# Substitutions in an antibody Fv modelled against cold shock-like protein CspA

The surface covered by the binder was one face of the β-sheet of cold shock-like protein CspA, where exposed aromatic side chains lie between loops bearing charged residues. All structures and changes in binding were computed, not measured.

Target: MTTGIVKWFNAEKGYGFILPDDGGKELFAHYSEIRSDGYKSLQQNQRVSFEVGQGPKGPSAKQIMILG

Starting Fv: VH: QVQLVQSGAEVKKPGSSVKVSCKASGGSLVFHDVGWVRQAPGQGLEWVGSVMVYDNKANYARKFQGRVTITADKSSNIAYMELTSLRFEDTAVYYCAREPEPKASSNPSKAKYAFDVWGQGTTVTVSS VL: QSALTQPPSASGSPGQSVTISCTGTYNDIRNKNYVSWYQQHAGKVPKLMIFEVKPYSSGVPDRFSGSKSGNTASLTVSGLQAEDEADYYCSSYLKNKKIYVFGGGTKLTVL

Computed backbone of the complex, before any changes:
Amino acid sequence: MTTGIVKWFNAEKGYGFILPDDGGKELFAHYSEIRSDGYKSLQQNQRVSFEVGQGPKGPSAKQIMILG
Amino acid sequence: QVQLVQSGAEVKKPGSSVKVSCKASGGSLVFHDVGWVRQAPGQGLEWVGSVMVYDNKANYARKFQGRVTITADKSSNIAYMELTSLRFEDTAVYYCAREPEPKASSNPSKAKYAFDVWGQGTTVTVSS
Amino acid sequence: QSALTQPPSASGSPGQSVTISCTGTYNDIRNKNYVSWYQQHAGKVPKLMIFEVKPYSSGVPDRFSGSKSGNTASLTVSGLQAEDEADYYCSSYLKNKKIYVFGGGTKLTVL
């Protein structure tokens, strides 16, 4: 489990990018990976936890949970 | 340099179906939307529909709803358009075209909702 | 049904400016919908020229510009040149419906 902040998220397209706290490369974040009971969007500067998985163009964020 | 290469011309009878492919070379389509735009002889451009390649979710013009299916295979880098129950008025050149990928920038409002790279077109002729 | 209305033709002499209008039927330009303009020479594929009000890329001459006011978008070609003779299409992306609409096209003739 890794933590970071949302760099930006485009709710219309359903994706954005996360800046990992560990200083790694920005991670692609798709709305389908957001774990929430009916709210599948992110906001700029929102704190999140996630797993680093493999995406089509390299690492992506999986199992994204919004932290308060 | 990304290029979109489409499948070859098709001659079809009324009532049949056609499936046109659109393969990208020189870059991935995975974070792009791919649109399909047709142009009947001597006529203007008409949007048929688009697909977000990553999640394979499509939107269609109302006129084509129920007759068109637009899909993508992100692993093969190919988008497809299938049009069924063909009519004479479906005779047209069918273009695939790509929306730009939004950059991982600080401003998502700079997403470009337009078609920046176009395939060469596929002529579909519906003839008895 | 959403539609974009363009004049069927426009003309100008070399060096002049020509403006092509694109008017929506149901606020299709208004309300932060995204407008683009495409150039199509005879027998060629369309080329994206303008996104909103500016040339899309450095490959598009600065003499091409766009504007939006109310439910109308405009393409202006200044310093008209012979190679500008082509068909021009506006398009709007309707954010709330997630669809594109195209105008009927304008044949630009350079006299």

Binder residues are marked VH or VL and numbered sequentially along each chain, not by an antibody scheme; unmarked residues belong to the target. Each variant was built on and compared with the reference, the best design up to that point.

## 1. VH F31L + Y113F

VH F31L + Y113F appeared to improve predicted binding. The starting design had no reliable pose. In the variant, VH Leu31 (CDR-H1) lay against Tyr15, Phe28 and Lys57 and hydrogen-bonded to Tyr15 through its backbone, while VH Phe113 (CDR-H3) rested on Glu12 and Lys13. Leucine may have fitted the aromatic patch better, but neither substitution was isolated. Both were carried forward.

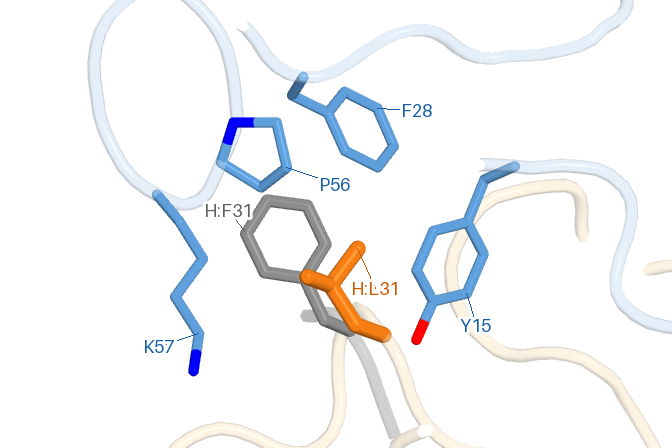
VH F31L beside Tyr15, Phe28, Pro56 and Lys57, with the old side chain gray, the new one orange and target residues blue. Dashes in these pictures mark polar contacts in a single prediction; the discussion ignores those that don't recur across predictions.

## 2. VH S28N + M52Q

VH S28N + M52Q loosened the predicted hold on the target. VH Ser28 (CDR-H1) had only grazed Lys57, whereas VH Met52 (CDR-H2) had packed against Tyr15. The variant could not be placed reliably, possibly because a polar amide replaced methionine against the ring.

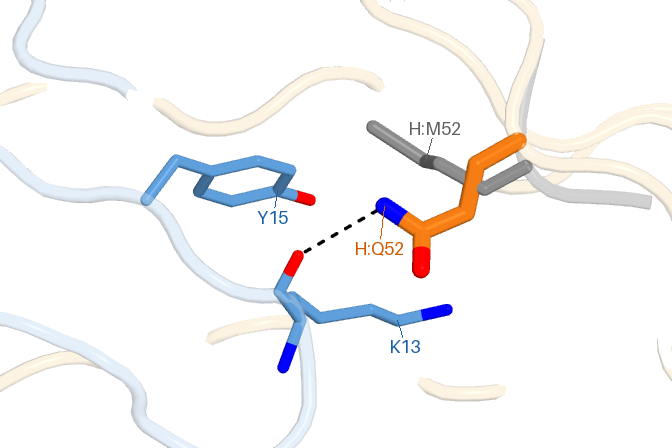
VH M52Q with Lys13 and Tyr15.

## 3. VH L31V + VL K95N

The VH L31V + VL K95N variant was predicted to associate less readily than the reference. Its pose was uncertain. Valine may have been too short to reach Tyr15 and Phe28, and asparagine could not reproduce the salt bridge from VL Lys95 (CDR-L3) to Glu12.

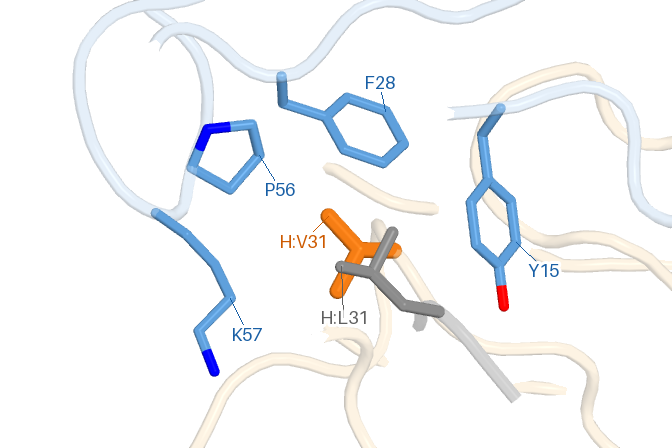
VH L31V with Tyr15, Phe28, Pro56 and Lys57.

## 4. VH A111K

VH A111K appeared to impair modelled binding severely. VH Ala111 (CDR-H3) had sat against Lys13, and this substitution alone left no dependable pose. A long side chain probably lacked room there, and its positive charge may also have repelled Lys13.

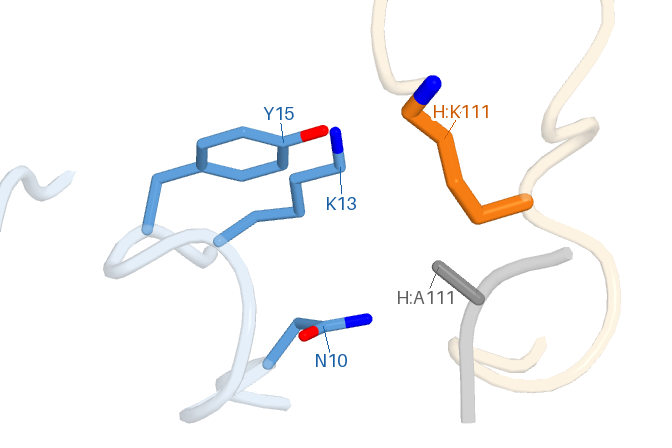
VH A111K with Asn10, Lys13 and Tyr15.

## 5. VH P102F + P108V

VH P102F + P108V left the predicted hold looser. In CDR-H3, VH Phe102 kept the proline's contacts with Trp8, Lys13 and Tyr15, reached Asn10, and gained a backbone hydrogen bond to Tyr15. VH Val108, however, lost the proline's packing on Trp8 and backbone bond to Asn10, and VH Ser109 lost its bond to the Phe9 backbone. These losses may have outweighed the gains.

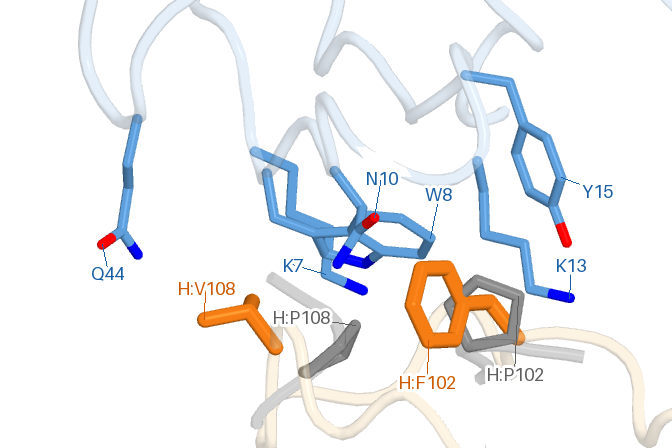
VH P102F + P108V with Lys7, Trp8, Asn10, Lys13, Tyr15 and Gln44.

## 6. VH M52Y + Y54H

Association of the VH M52Y + Y54H variant was computed to be far less favorable. In CDR-H2, VH Met52 had contacted Tyr15, and VH Tyr54 had covered Phe28, His30 and Pro56. No convincing pose remained. Tyrosine may have been too rigid to replace methionine, or histidine too small and polar to cover that patch.

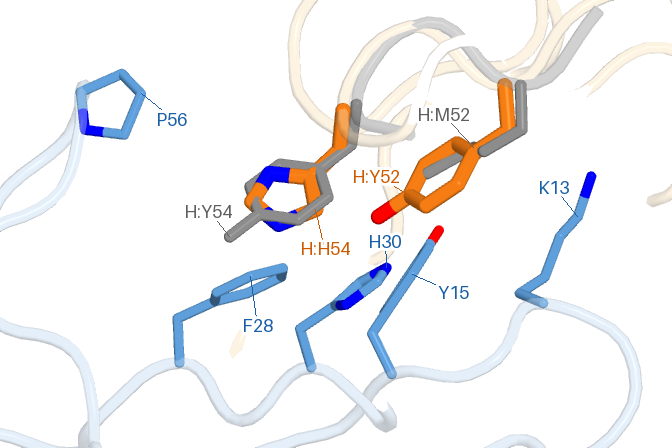
VH M52Y + Y54H with Lys13, Tyr15, Phe28, His30 and Pro56.

## 7. VH P102K + S109K

VH P102K + S109K appeared to weaken predicted binding greatly. VH Pro102 had nestled among Trp8, Lys13 and Tyr15, and VH Ser109 had hydrogen-bonded to Phe9 and Asn10. The variant lacked a reliable pose, perhaps because it brought added positive charge to an aromatic site bordered by Lys13.

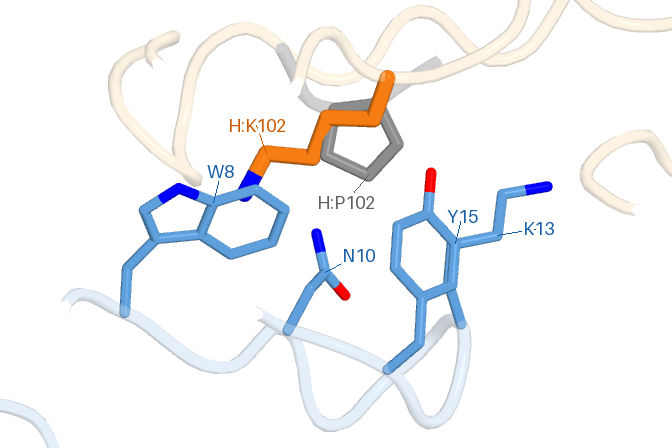
VH P102K with Trp8, Asn10, Lys13 and Tyr15.

## 8. VH K57L

VH K57L left the modelled grip weaker than that of the reference. VH Lys57 (CDR-H2) had only brushed Tyr31, yet the pose became uncertain. So marginal a contact did not explain the result.

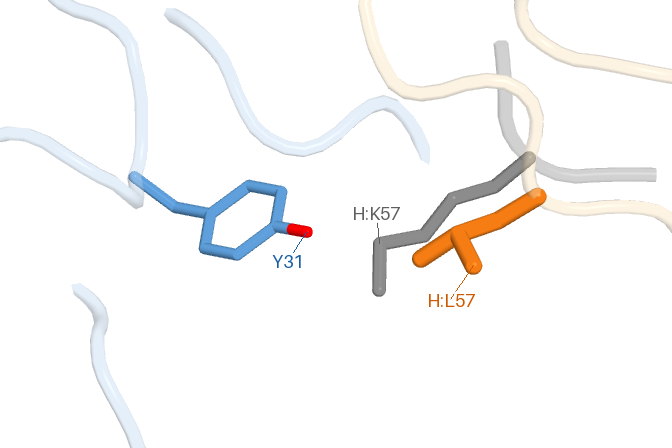
VH K57L with Tyr31.

## 9. VH P102L + P108N

The VH P102L + P108N variant was predicted to associate more readily. VH Leu102 added to the proline's packing a contact with Asn10 and a backbone hydrogen bond to Tyr15. VH Asn108 made no lasting contact, and the bond from VH Ser109 to Phe9 disappeared.

These changes resembled those in variant 5, but here VH Ala104 also gained packing on Phe17 and a backbone bond to Lys7, and VH Ser106 a backbone bond to Trp8. The pair probably let CDR-H3 settle along the strand. Both substitutions entered the reference.

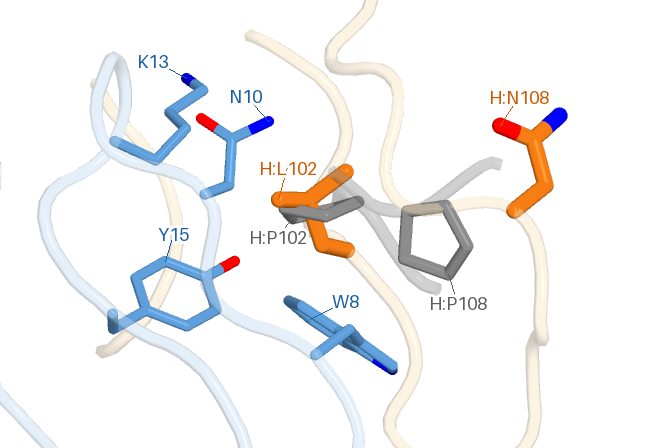
VH P102L + P108N with Trp8, Asn10, Lys13 and Tyr15.

## 10. VH D33W + A111D

VH D33W + A111D appeared to impair predicted binding severely. VH Asp33 (CDR-H1) had formed a salt bridge with Lys13, which VH Ala111 also touched. No reliable pose remained. Tryptophan removed that charge pairing, and aspartate, although complementary to Lys13, may have been too large for VH position 111.

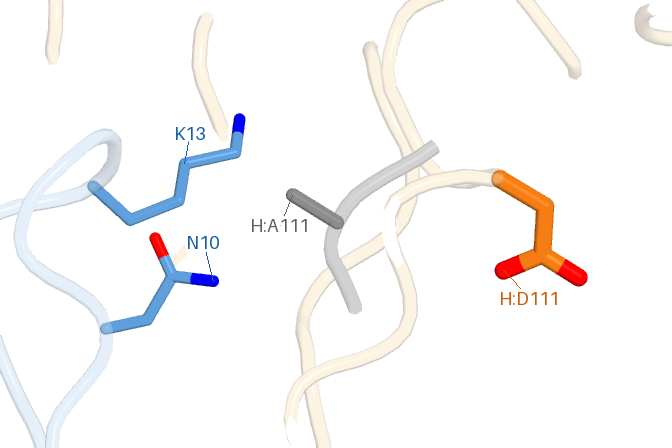
VH A111D with Asn10 and Lys13, the variant overlaid on the earlier design's pose.

## 11. VH Y54A + E99Q

VH Y54A + E99Q left the computed hold much looser. The variant, which could not be placed with confidence, lacked both the ring that had covered Phe28, His30 and Pro56 and the charge with which VH Glu99 (CDR-H3) had paired with Lys13. Either loss could have been responsible.

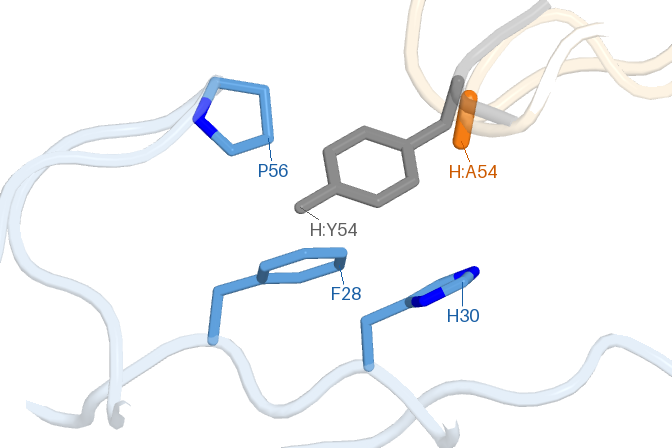
VH Y54A with Phe28, His30 and Pro56, the variant overlaid on the earlier design's pose.

## 12. VH S105I + F113R

The VH S105I + F113R variant was expected to associate less readily. VH position 105 (CDR-H3) stayed peripheral, skimming Lys7 and Trp8 instead of Lys7 and Glu26. VH Arg113 traded the phenylalanine's packing for a hydrogen bond to the Glu12 backbone and put positive charge near Lys13, a plausible penalty. VH Ser106 lost its bond to Trp8, and new contacts from VH Ala104 to Trp8 and VH Asn107 to Gln44 apparently did not compensate.

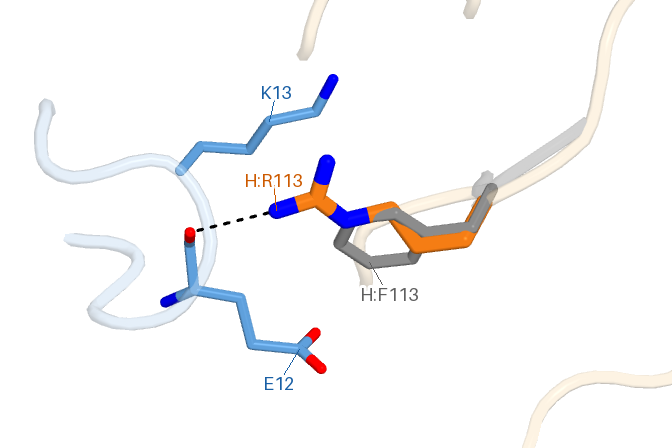
VH F113R with Glu12 and Lys13.

## 13. VH L102P + F113Y

VH L102P + F113Y, which restored two starting residues, appeared to reduce predicted binding sharply. VH Pro102 touched only Trp8 and Tyr15 and, having no amide hydrogen, could not donate a backbone bond. VH Tyr113 stayed on Lys13 and hydrogen-bonded to Asn10 but left Glu12, which also lost its bond to VL Tyr34. The result supported the earlier substitutions jointly without separating them.

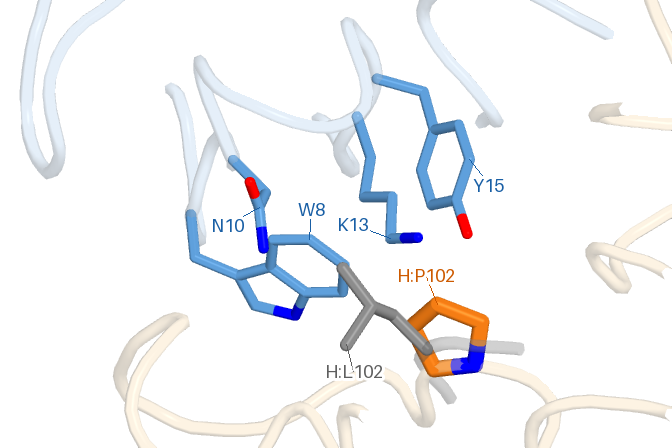
VH L102P with Trp8, Asn10, Lys13 and Tyr15.

## 14. VH V30L + A104H

VH V30L + A104H slackened the predicted hold. VH Leu30 (CDR-H1) extended the valine's contact with Pro56 to Lys57. VH His104 kept the alanine's packing on Phe17 and backbone bond to Trp8 but lost the bond to Lys7, possibly because its ring shifted the loop.

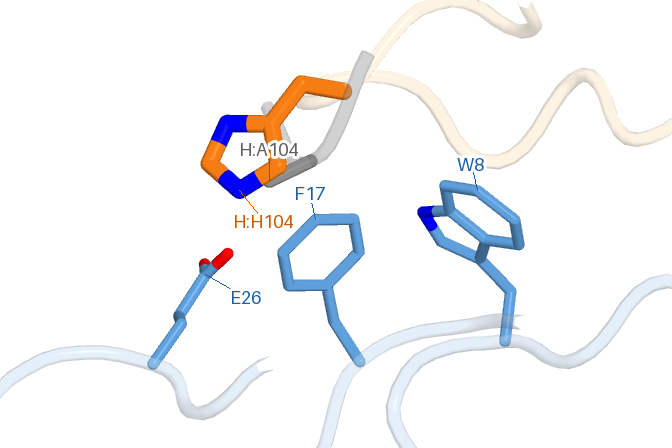
VH A104H with Trp8, Phe17 and Glu26.

## 15. VL K95T

The VL K95T variant was predicted to associate about as readily as the reference and was not retained. Threonine only grazed Glu12, where lysine had packed and formed a salt bridge. That bridge therefore seemed dispensable, pointing tentatively to VH L31V as the liability in variant 3.

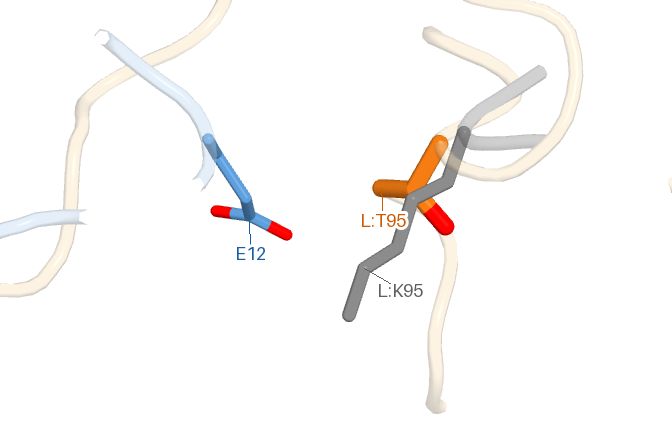
VL K95T with Glu12.

## 16. VH S109P

VH S109P appeared to improve modelled binding. Like the serine, VH Pro109 packed on Trp8 and made a backbone hydrogen bond to Asn10, while VH Asn107 gained a bond to Gln44. Proline may have stiffened CDR-H3 in a suitable conformation. The variant became the reference.

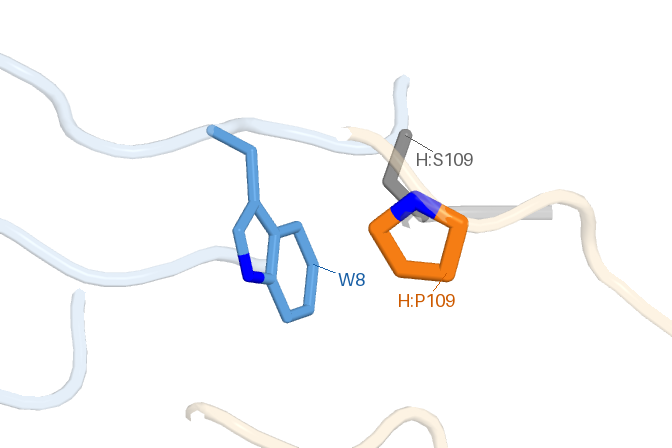
VH S109P with Trp8.

## 17. VH V30D + L102W

VH V30D + L102W left the predicted hold far looser. VH Val30 had rested on Pro56 and Lys57, and VH Leu102 among Trp8, Asn10, Lys13 and Tyr15. The variant had no trustworthy pose. Tryptophan may have overfilled its site, or aspartate may have suited the nonpolar proline poorly.

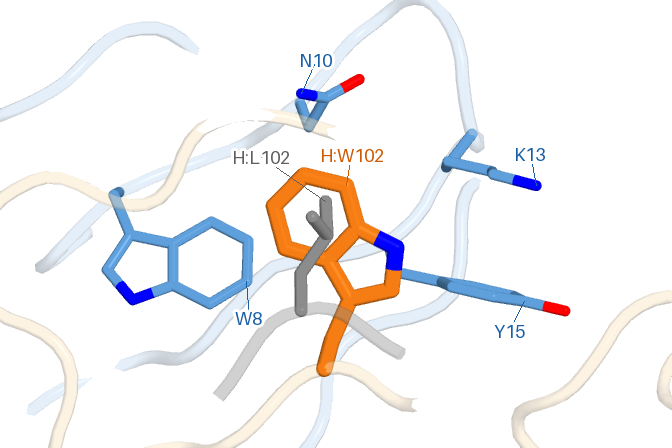
VH L102W with Trp8, Asn10, Lys13 and Tyr15.

## 18. VH V30I + A104E

Predicted association of the VH V30I + A104E variant roughly matched that of the reference, which was kept. VH Ile30 contacted Pro56 but no longer Lys57. VH Glu104 preserved both backbone bonds and the Phe17 contact despite approaching the like-charged Glu26, suggesting that the backbone mattered more here than side-chain size.

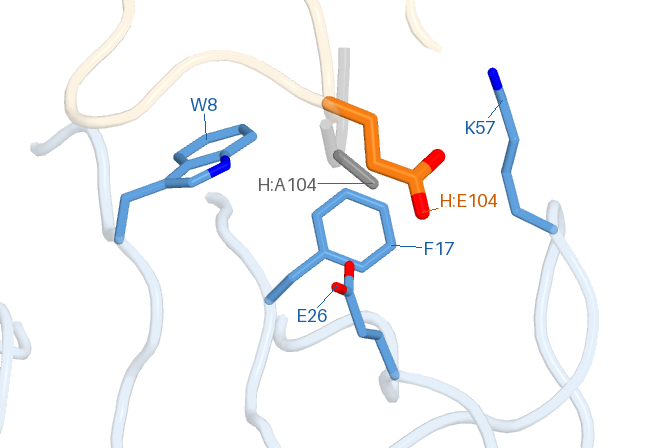
VH A104E with Trp8, Phe17, Glu26 and Lys57.

## Final design and preferences of the target

Variant 16 was the best overall, carrying VH F31L + P102L + P108N + S109P + Y113F. Its predicted binding was far better than that of the starting design, although confidence in the modelled interface was only moderate.

Final Fv: VH: QVQLVQSGAEVKKPGSSVKVSCKASGGSLVLHDVGWVRQAPGQGLEWVGSVMVYDNKANYARKFQGRVTITADKSSNIAYMELTSLRFEDTAVYYCAREPELKASSNNPKAKFAFDVWGQGTTVTVSS VL: QSALTQPPSASGSPGQSVTISCTGTYNDIRNKNYVSWYQQHAGKVPKLMIFEVKPYSSGVPDRFSGSKSGNTASLTVSGLQAEDEADYYCSSYLKNKKIYVFGGGTKLTVL

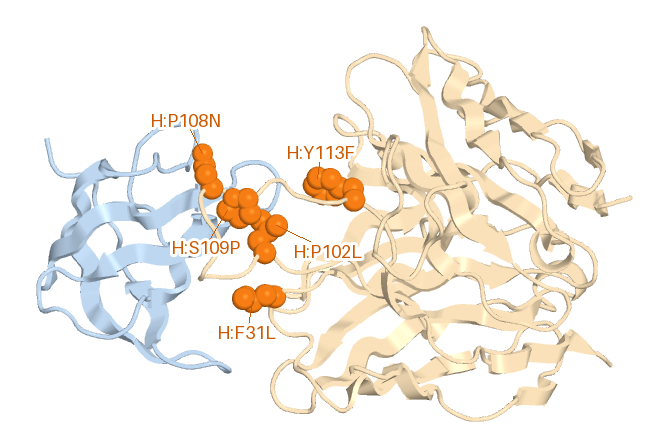
The final complex, with the target pale blue, the binder pale orange and side chains differing from the start as orange spheres.

The predictions favored medium-sized nonpolar side chains around Trp8, Tyr15 and Phe28, supplied by VH Leu31, Met52 and Leu102, with VH Tyr54 over Phe28 and His30 and valine or isoleucine at VH position 30 against Pro56. They also favored a CDR-H3 backbone bonded to Lys7, Trp8 and Asn10 through VH Ala104, Ser106 and Pro109. Lys13 was best accommodated by the acidic VH Asp33 and Glu99, the small VH Ala111 and the nonpolar ring of VH Phe113.

The predictions disfavored positive charge near Lys13, enlargement of VH position 111, aromatic bulk at VH position 102 and loss of the ring at VH position 54, whereas the VL Lys95 salt bridge mattered little. Most of these preferences rested on paired substitutions and remained inferences.